Student: The target is an SDR family NAD(P)-dependent oxidoreductase from Flavobacteriales.

Target sequence: MKNTHVVLITGASSGIGLATGQYLINRGFTVVGTSRTPSKYPNHPFPLIYMDVLDQSSVKIAIDTLVSDYHHVDVLINNAGMGMAGAVEELQMEPFDKVFNTNLKGPIFVTQHVLKHMHKQGFGKIINVASLAGDNGLPFRSVYSASKAALRRITESLRLELRHTPIQCTTLSPGSIQTAIAASRFYAPLKEDSVYFNQYKNALSDMDAHVNNGIQPIKVAKKIEKIILKSKLKPHYSVGPLLEILSPIIKFFLPQRIYENLLASFYNLK

Starting binder: MDDMTDEEALDEFEKFEKEFKERFKDFPEVERIFFKGIAKIVNLVSLQYLFGKERGKKLWKKFVERQKR

Structure prediction before any mutation:
């Protein structure tokens, strides 16, 4: 095997995590994934260990087991996440907390335990999977967008804190991805008496349709490999359709009202 | 994108720019005049972001030449 890298991927039973792990195995990496339910996947193409990113003791056990079995962890990919849909006025707070705990606190917990080992090793790379949805307040996806923006800010802080160490971290923000298995998503109820009824109904339909316009999960996996192999990591990476990955540049150069009209058009508002 | 030839990169960027212009077709004429000035800078920055400073500028020059045809 040409690569001795040990790669840990959270949320690796499906979607981007599965595609990335399978691709990296085929490239000669050692991959271990996590799942809340590894027993559901007895024939998974790479080892899955139990981890719930919301449960710090499960995180500690999973990381300690990984290091005991593989002796080091070269790359952490924080990929576990979940979505939420609904008008801001109609959000439910218990699902809100679960999304933020999963998308933000979870990566922090995993990172804290992995960093203890990476400091002892004297090397490591951490890739936090954010989203291009985190670059904008997207209609009816406010909590998802906010959680992914927050993850990017935490990663920026961590990069500065690690600057004099051999450990590096970055974010990868995927855009629309064609996957048969979507991340878990909570939905605010669709209420006929809501002033948002028609637009929310259309937004739910558009979320189901975005799969057709996305890139293949293999392209995300290939991007992750390129990031892993770089000697110096950029603060941020993106992967997706060109319109989506260039949207932050477009946003920076356009008056905000004009950009809002483009965003409304992209998401079929009105 | 590092894998693309110059011609493939220009084809993909032209597709992107066509889709982007379609979204602007219904904006006021004043904004379209303003956008034409900004669009050159946005395209240069975009190509440099995608392909690096030197290659992005080279591609930008080729993109501008294609549009004169």
């Amino acid at each position: 095997m040409k690569n001795t890298h040990v790669v840990l991927i959270t949320g690796a039973s499906s979607g981007i995590g599965l595609a990335t792990g399978q691709y990296l195995i085929n490239r000669g990496f050692t991959v271990v994934g996590t799942s809340r339910t590894p027993s559901k996947y007895p024939n998974h193409p790479f080892p899955l260990i139990y981890m719930d990113v919301l449960d710090q003791s499960s995180v500690k056990i999973a990381i300690d087991t990984l290091v005991s079995d593989y002796h080091h962890v070269d790359v952490l990919i924080n990929n576990a996440g979940m979505g939420m849909a609904g008008a801001v006025e109609e959000l439910q707070m218990e699902p809100f907390d679960k999304v933020f705990n999963t998308n933000l606190k979870g990566p922090i917990f995993v990172t804290q335990h992995v960093l203890k080992h990476m400091h002892k090793q004297g090397f490591g790379k951490i890739i936090n999977v954010a989203s291009l949805a985190g670059d904008n307040g997207l209609p009816f996806r406010s909590v998802y967008s906010a959680s992914k923006a927050a993850l990017r800010r935490i990663t920026e802080s961590l990069r500065l804190e690690l600057r004099h160490t051999p450990i590096q971290c970055t974010t990868l923000s995927p855009g629309s991805i064609q996957t048969a298995i979507a991340a878990s998503r909570f939905y605010a109820p669709l209420k006929e008496d809501s002033v948002y009824f028609n637009q929310y109904k259309n937004a739910l339909s558009d979320m189901d349709a975005h799969v057709n316009n996305g890139i293949q999960p293999i392209k995300v996996a290939k991007k992750i490999e390129k990031i892993i192999l770089k000697s110096k990591l950029k603060p941020h990476y993106s992967v997706g359709p060109l319109l989506e990955i260039l949207s932050p540049i477009i946003k920076f150069f356009l008056p905000q009202r004009i950009y809002e009209n483009l965003l409304a058009s992209f998401y079929n508002l009105k | 994108m590092d894998d693309m030839t110059d011609e493939e990169a220009l084809d993909e960027f032209e597709k992107f720019e066509k889709e982007f212009k379609e979204r602007f077709k219904d904006f006021p004429e004043v904004e379209r005049i303003f956008f034409k000035g900004i669009a050159k800078i946005v395209n240069l920055v975009s190509l440099q972001y995608l392909f690096g400073k030197e290659r992005g500028k080279k591609l930008w020059k080729k993109f501008v030449e294609r549009q004169k045809r």

All structures and binding outcomes here are computational predictions, and none has been measured. What do the binder mutations F27W and Y49M do?

Tutor: Predicted binding is weaker. A loop ring grows, and a tyrosine in helix 3 becomes a flexible methionine. Neither this candidate nor the starting binder can be placed reliably on the target, so contacts offer no explanation. The starting binder remains the parent sequence.

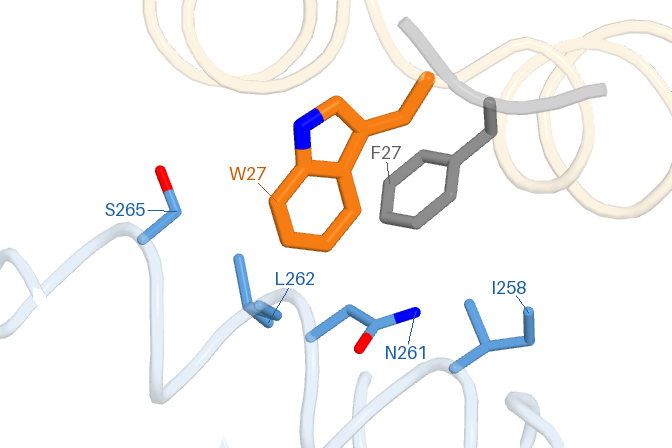
F27W is shown with the old side chain gray, the new one orange, and target I258, N261, L262 and S265 blue. Here and below, any dashes link polar atoms that lie close in one sampled model; the text follows the consensus of the predictions, so the two can differ.

Student: What about I33N with S46M?

Tutor: Predicted binding is stronger, and both mutations enter the parent sequence. The binder now has a defined placement, with M46 in helix 3 against target L246 and I249. N33 in helix 2 makes no consistent contact. Replacing a small polar serine with a long nonpolar side chain plausibly suits that greasy patch, though neither mutation is tested alone.

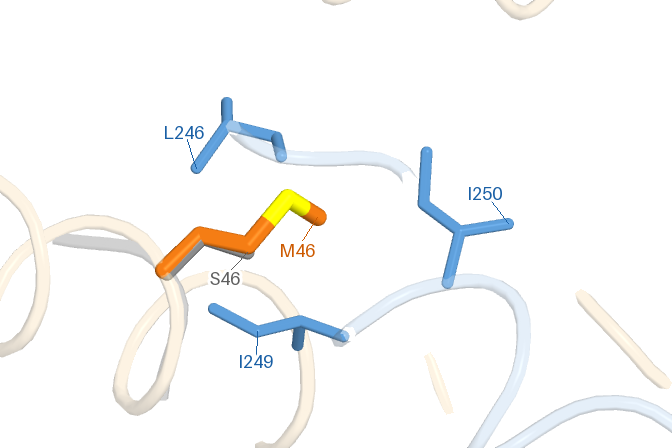
S46M is shown with target L246, I249 and I250.

Student: How do F13I and R23M fare?

Tutor: They make predicted binding much weaker and are dropped. In the parent's helix 1, F13 grazes target L242 and L246, while R23 rests against target F266. The candidate has no reliable placement, so the damage could come from either mutation or both.

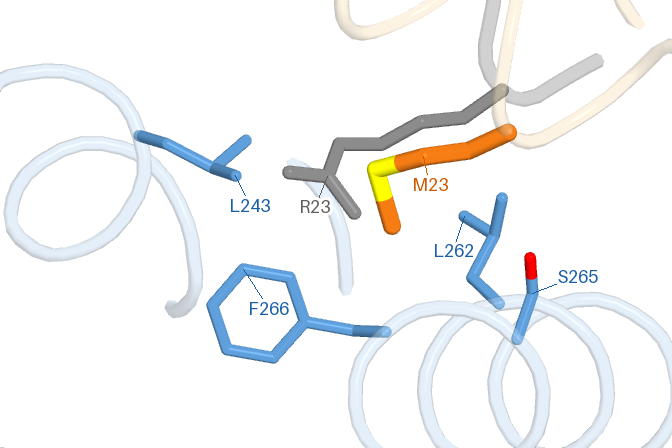
R23M is shown with target L243, L262, S265 and F266.

Student: And F16L with Y49F?

Tutor: Predicted binding weakens, so the parent sequence stays. Its F16, in helix 1, lies against target L242, L243 and L246, while Y49 touches target I249 and hydrogen-bonds to target S238. Leucine offers less surface, and phenylalanine lacks the hydroxyl. Either loss might matter, but the candidate's placement is uncertain.

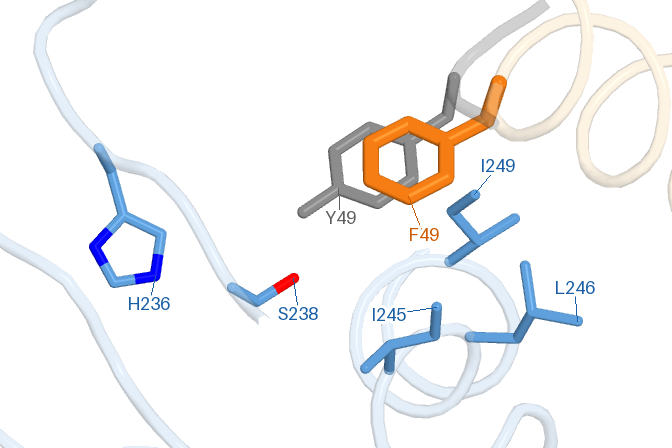
Y49F is shown with target H236, S238, I245, L246 and I249.

Student: What happens with D2W and F34R?

Tutor: This pair is predicted to bind more weakly and is set aside. The parent's loop residue D2 only brushes target K226, while F34 in helix 2 meets target L254 and P255. The new contacts are unresolved, but putting a charge against those nonpolar residues is probably costly.

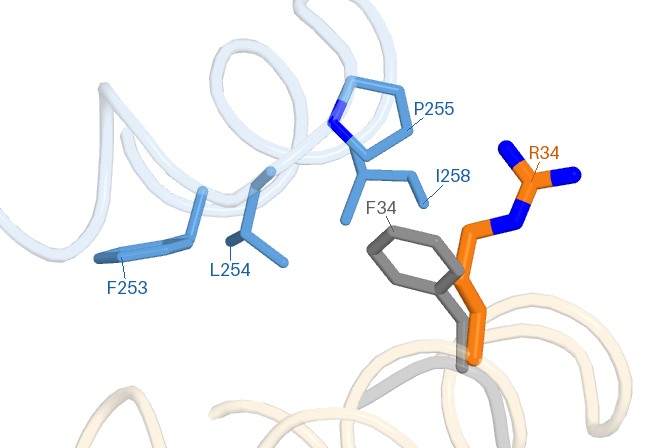
F34R is shown with target F253, L254, P255 and I258.

Student: What about M1I and V45L?

Tutor: Predicted binding is weaker, and neither is kept. In the parent, M1 skims target L242, and V45 in helix 3 sits against target I249 and F253. Both replacements remain nonpolar, so shape may be the issue, although there is no dependable pose to check.

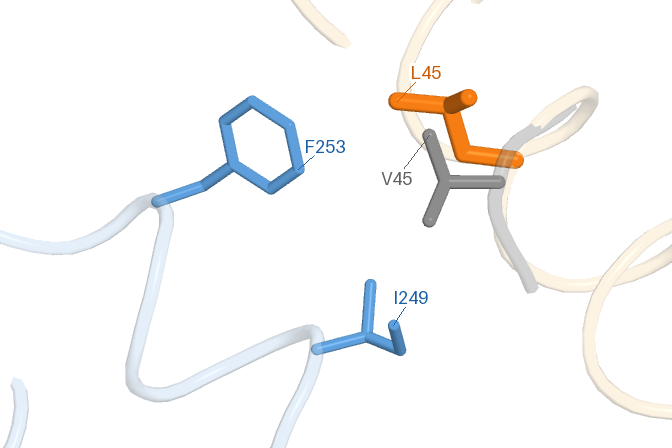
V45L is shown with target I249 and F253.

Student: How does V42I with L50M compare?

Tutor: It gives weaker predicted binding, leaving the parent sequence unchanged. Along the parent's helix 3, V42 contacts target F253, and L50 contacts target L242, I245 and L246. These are conservative mutations, yet the placement becomes uncertain, and the contacts don't say why.

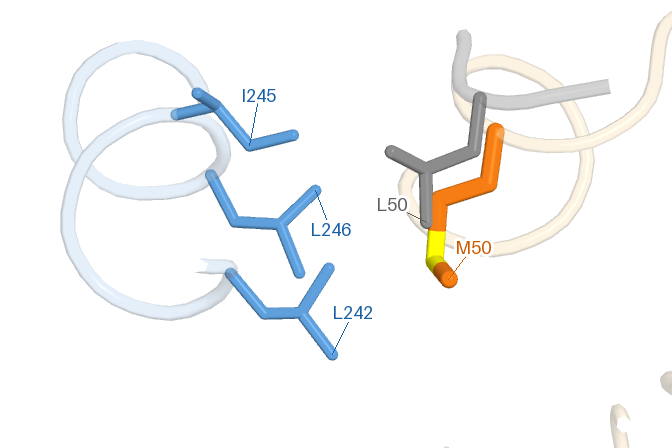
L50M is shown with target L242, I245 and L246.

Student: What do E17L and N33V do?

Tutor: Predicted binding is much stronger, and this becomes the parent sequence. Position 17 in helix 1 has no consistent target contact before or after, and V33 gains only a light touch on target F253 and L254.

Other contacts shift: binder F20 moves from target L262 to L243, binder F27 gains target S265, binder E29 replaces E31 against target I258, and binder F34 leaves target P255. The mutations may act indirectly, by changing how the helices sit together, but their contributions can't be separated.

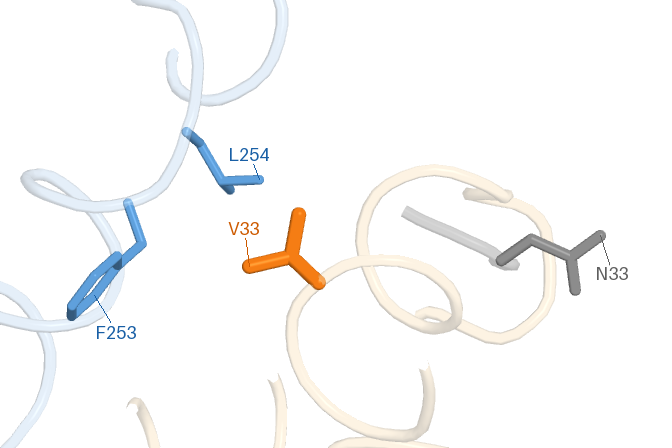
N33V is shown with target F253 and L254, with the old binder overlaid on the new pose.

Student: And F27H with Y49M?

Tutor: Predicted binding is far weaker, so both are discarded. The parent's F27 lies against target N261, L262 and S265, and its Y49 against target I245 and I249. The candidate can't be placed reliably. Both candidates that alter these two rings lose ground, suggesting that at least one ring matters.

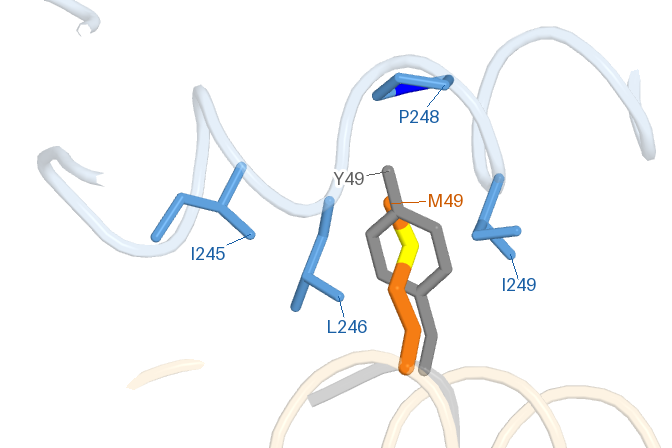
Y49M is shown with target I245, L246, P248 and I249.

Student: What comes of F16N and F34W?

Tutor: Much weaker predicted binding, and the parent sequence stands. Its F16 covers target L242, L243 and L246, and its F34 meets target I250, F253 and L254. Asparagine may be too polar for the leucines and tryptophan too bulky for its site, though no trustworthy pose confirms either idea.

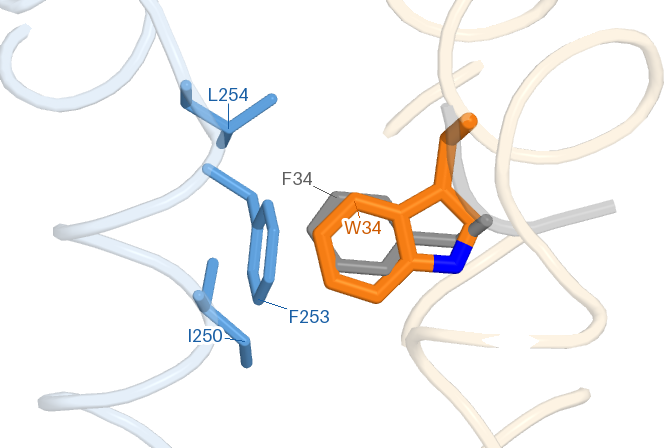
F34W is shown with target I250, F253 and L254.

Student: What about D2P and D3K?

Tutor: They weaken predicted binding sharply and are not kept. Both aspartates in the parent's opening loop form salt bridges with target K226, whereas neither replacement holds a target contact. Removing the negative charges and adding a positive one likely ends the attraction to that lysine.

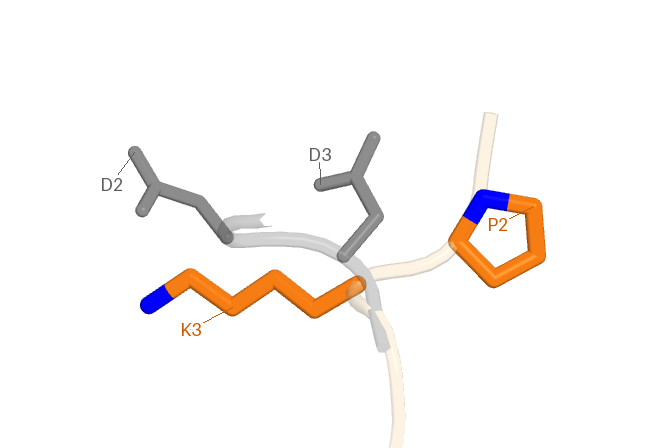
D2P and D3K are shown with the old binder overlaid on the new pose.

Student: How do I41P and K53P fare?

Tutor: Predicted binding is stronger, so both join the parent sequence. Neither position 41 in helix 3 nor 53 in helix 4 contacts the target consistently, before or after. Elsewhere, binder D2 gains a salt bridge to target K223, and binder I38 loses contact with target F253. Proline restricts the backbone and could adjust the helices, but local contacts don't explain the gain.

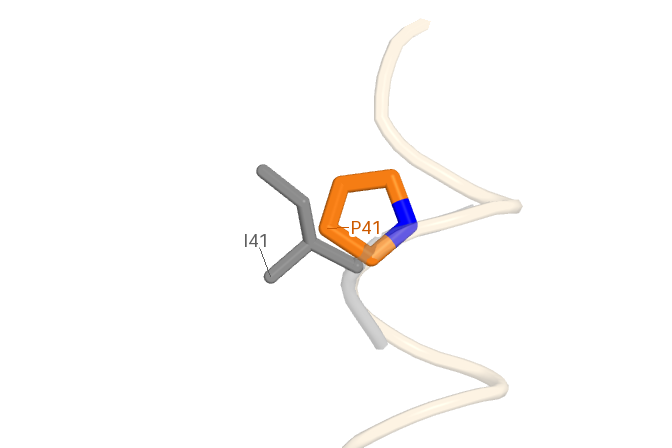
I41P is shown with no target residue close enough to draw.

Student: And R23Y with V33P?

Tutor: Predicted binding is much weaker, and the parent sequence is retained. Y23 keeps arginine's contact with target F266 and adds L243 and S265, while P33 loses valine's light touch on the target. Some contacts form elsewhere, but binder F20 and F24 both leave target L243, and binder D2 loses its bridge to target K223. Tyrosine may displace its neighbors, or proline may distort helix 2. Extra contacts at one position need not improve the whole interface.

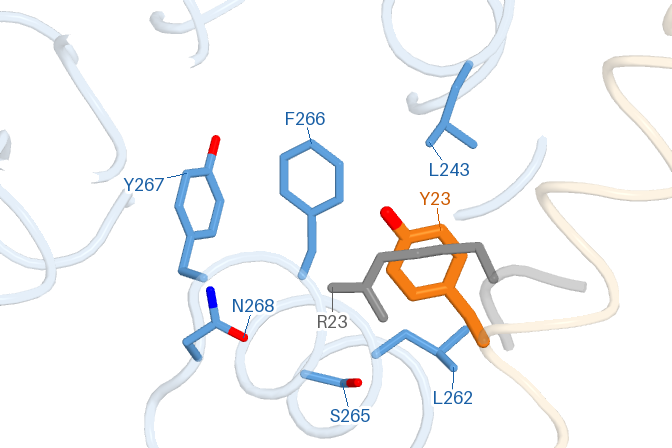
R23Y is shown with target residues including L243, L262, S265 and F266.

Student: What do M46V and Y49I do?

Tutor: The candidate is predicted to bind far more weakly and is dropped. V46 keeps target L246 but loses I249, while I49 keeps target I249 but loses I245. The loop's salt bridges also rearrange, and binder F24 leaves target F266. These shorter, branched side chains probably lack the reach of methionine and tyrosine.

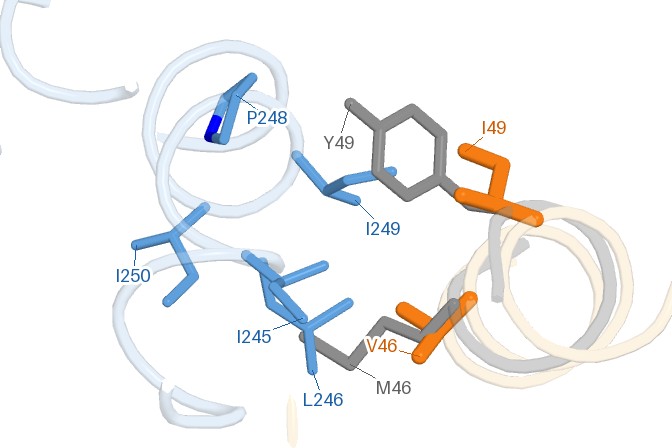
M46V and Y49I are shown with target I245, L246, P248, I249 and I250.

Student: What about D3E with R23D?

Tutor: Predicted binding is much weaker, so neither carries forward. E3 preserves the salt bridge to target K226, but D23 loses arginine's contact with target F266. Binder D2 also loses target K223, and binder F34 loses target F253. A short acid seems poorly suited to lying against an aromatic ring, although D3E may share the blame.

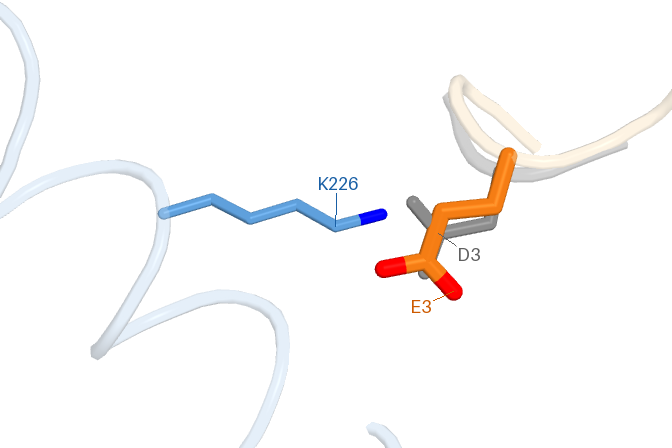
D3E is shown with target K226.

Student: Which design is best overall?

Tutor: The one carrying E17L, I33V, I41P, S46M and K53P relative to the start. Its predicted binding is much stronger, and its interface is modelled with confidence.

Final sequence: MDDMTDEEALDEFEKFLKEFKERFKDFPEVERVFFKGIAKPVNLVMLQYLFGPERGKKLWKKFVERQKR

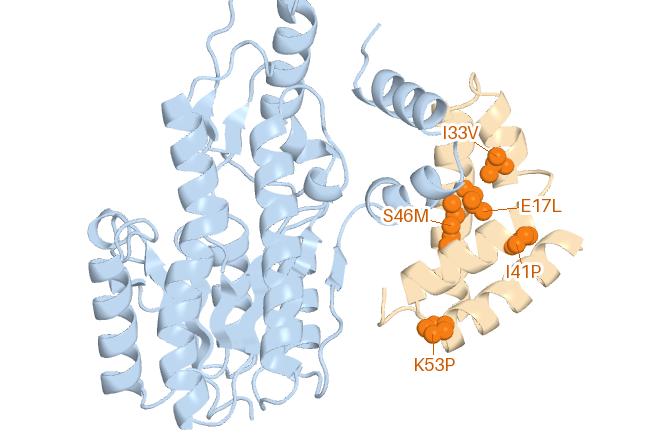
The final complex has the target pale blue, the binder pale orange, and side chains that differ from the start as orange spheres.

Student: What does this target want from a binder?

Tutor: The predictions favor broad nonpolar coverage of the target from L242 to F266. On the binder, that means aromatic rings at F16, F20, F24, F27, F34 and Y49, compact valines at 30, 42 and 45, a long methionine at 46 and leucine at 50. They also favor binder R23 against target F266, and acids at binder positions 2 and 3 facing target K223 and K226. Positions with little direct contact can matter too.

They disfavor removing those acids, shortening the side chains that span the nonpolar surface, or replacing the contacting rings with polar or bulkier groups. Because every candidate pairs two mutations, these individual preferences remain inferences.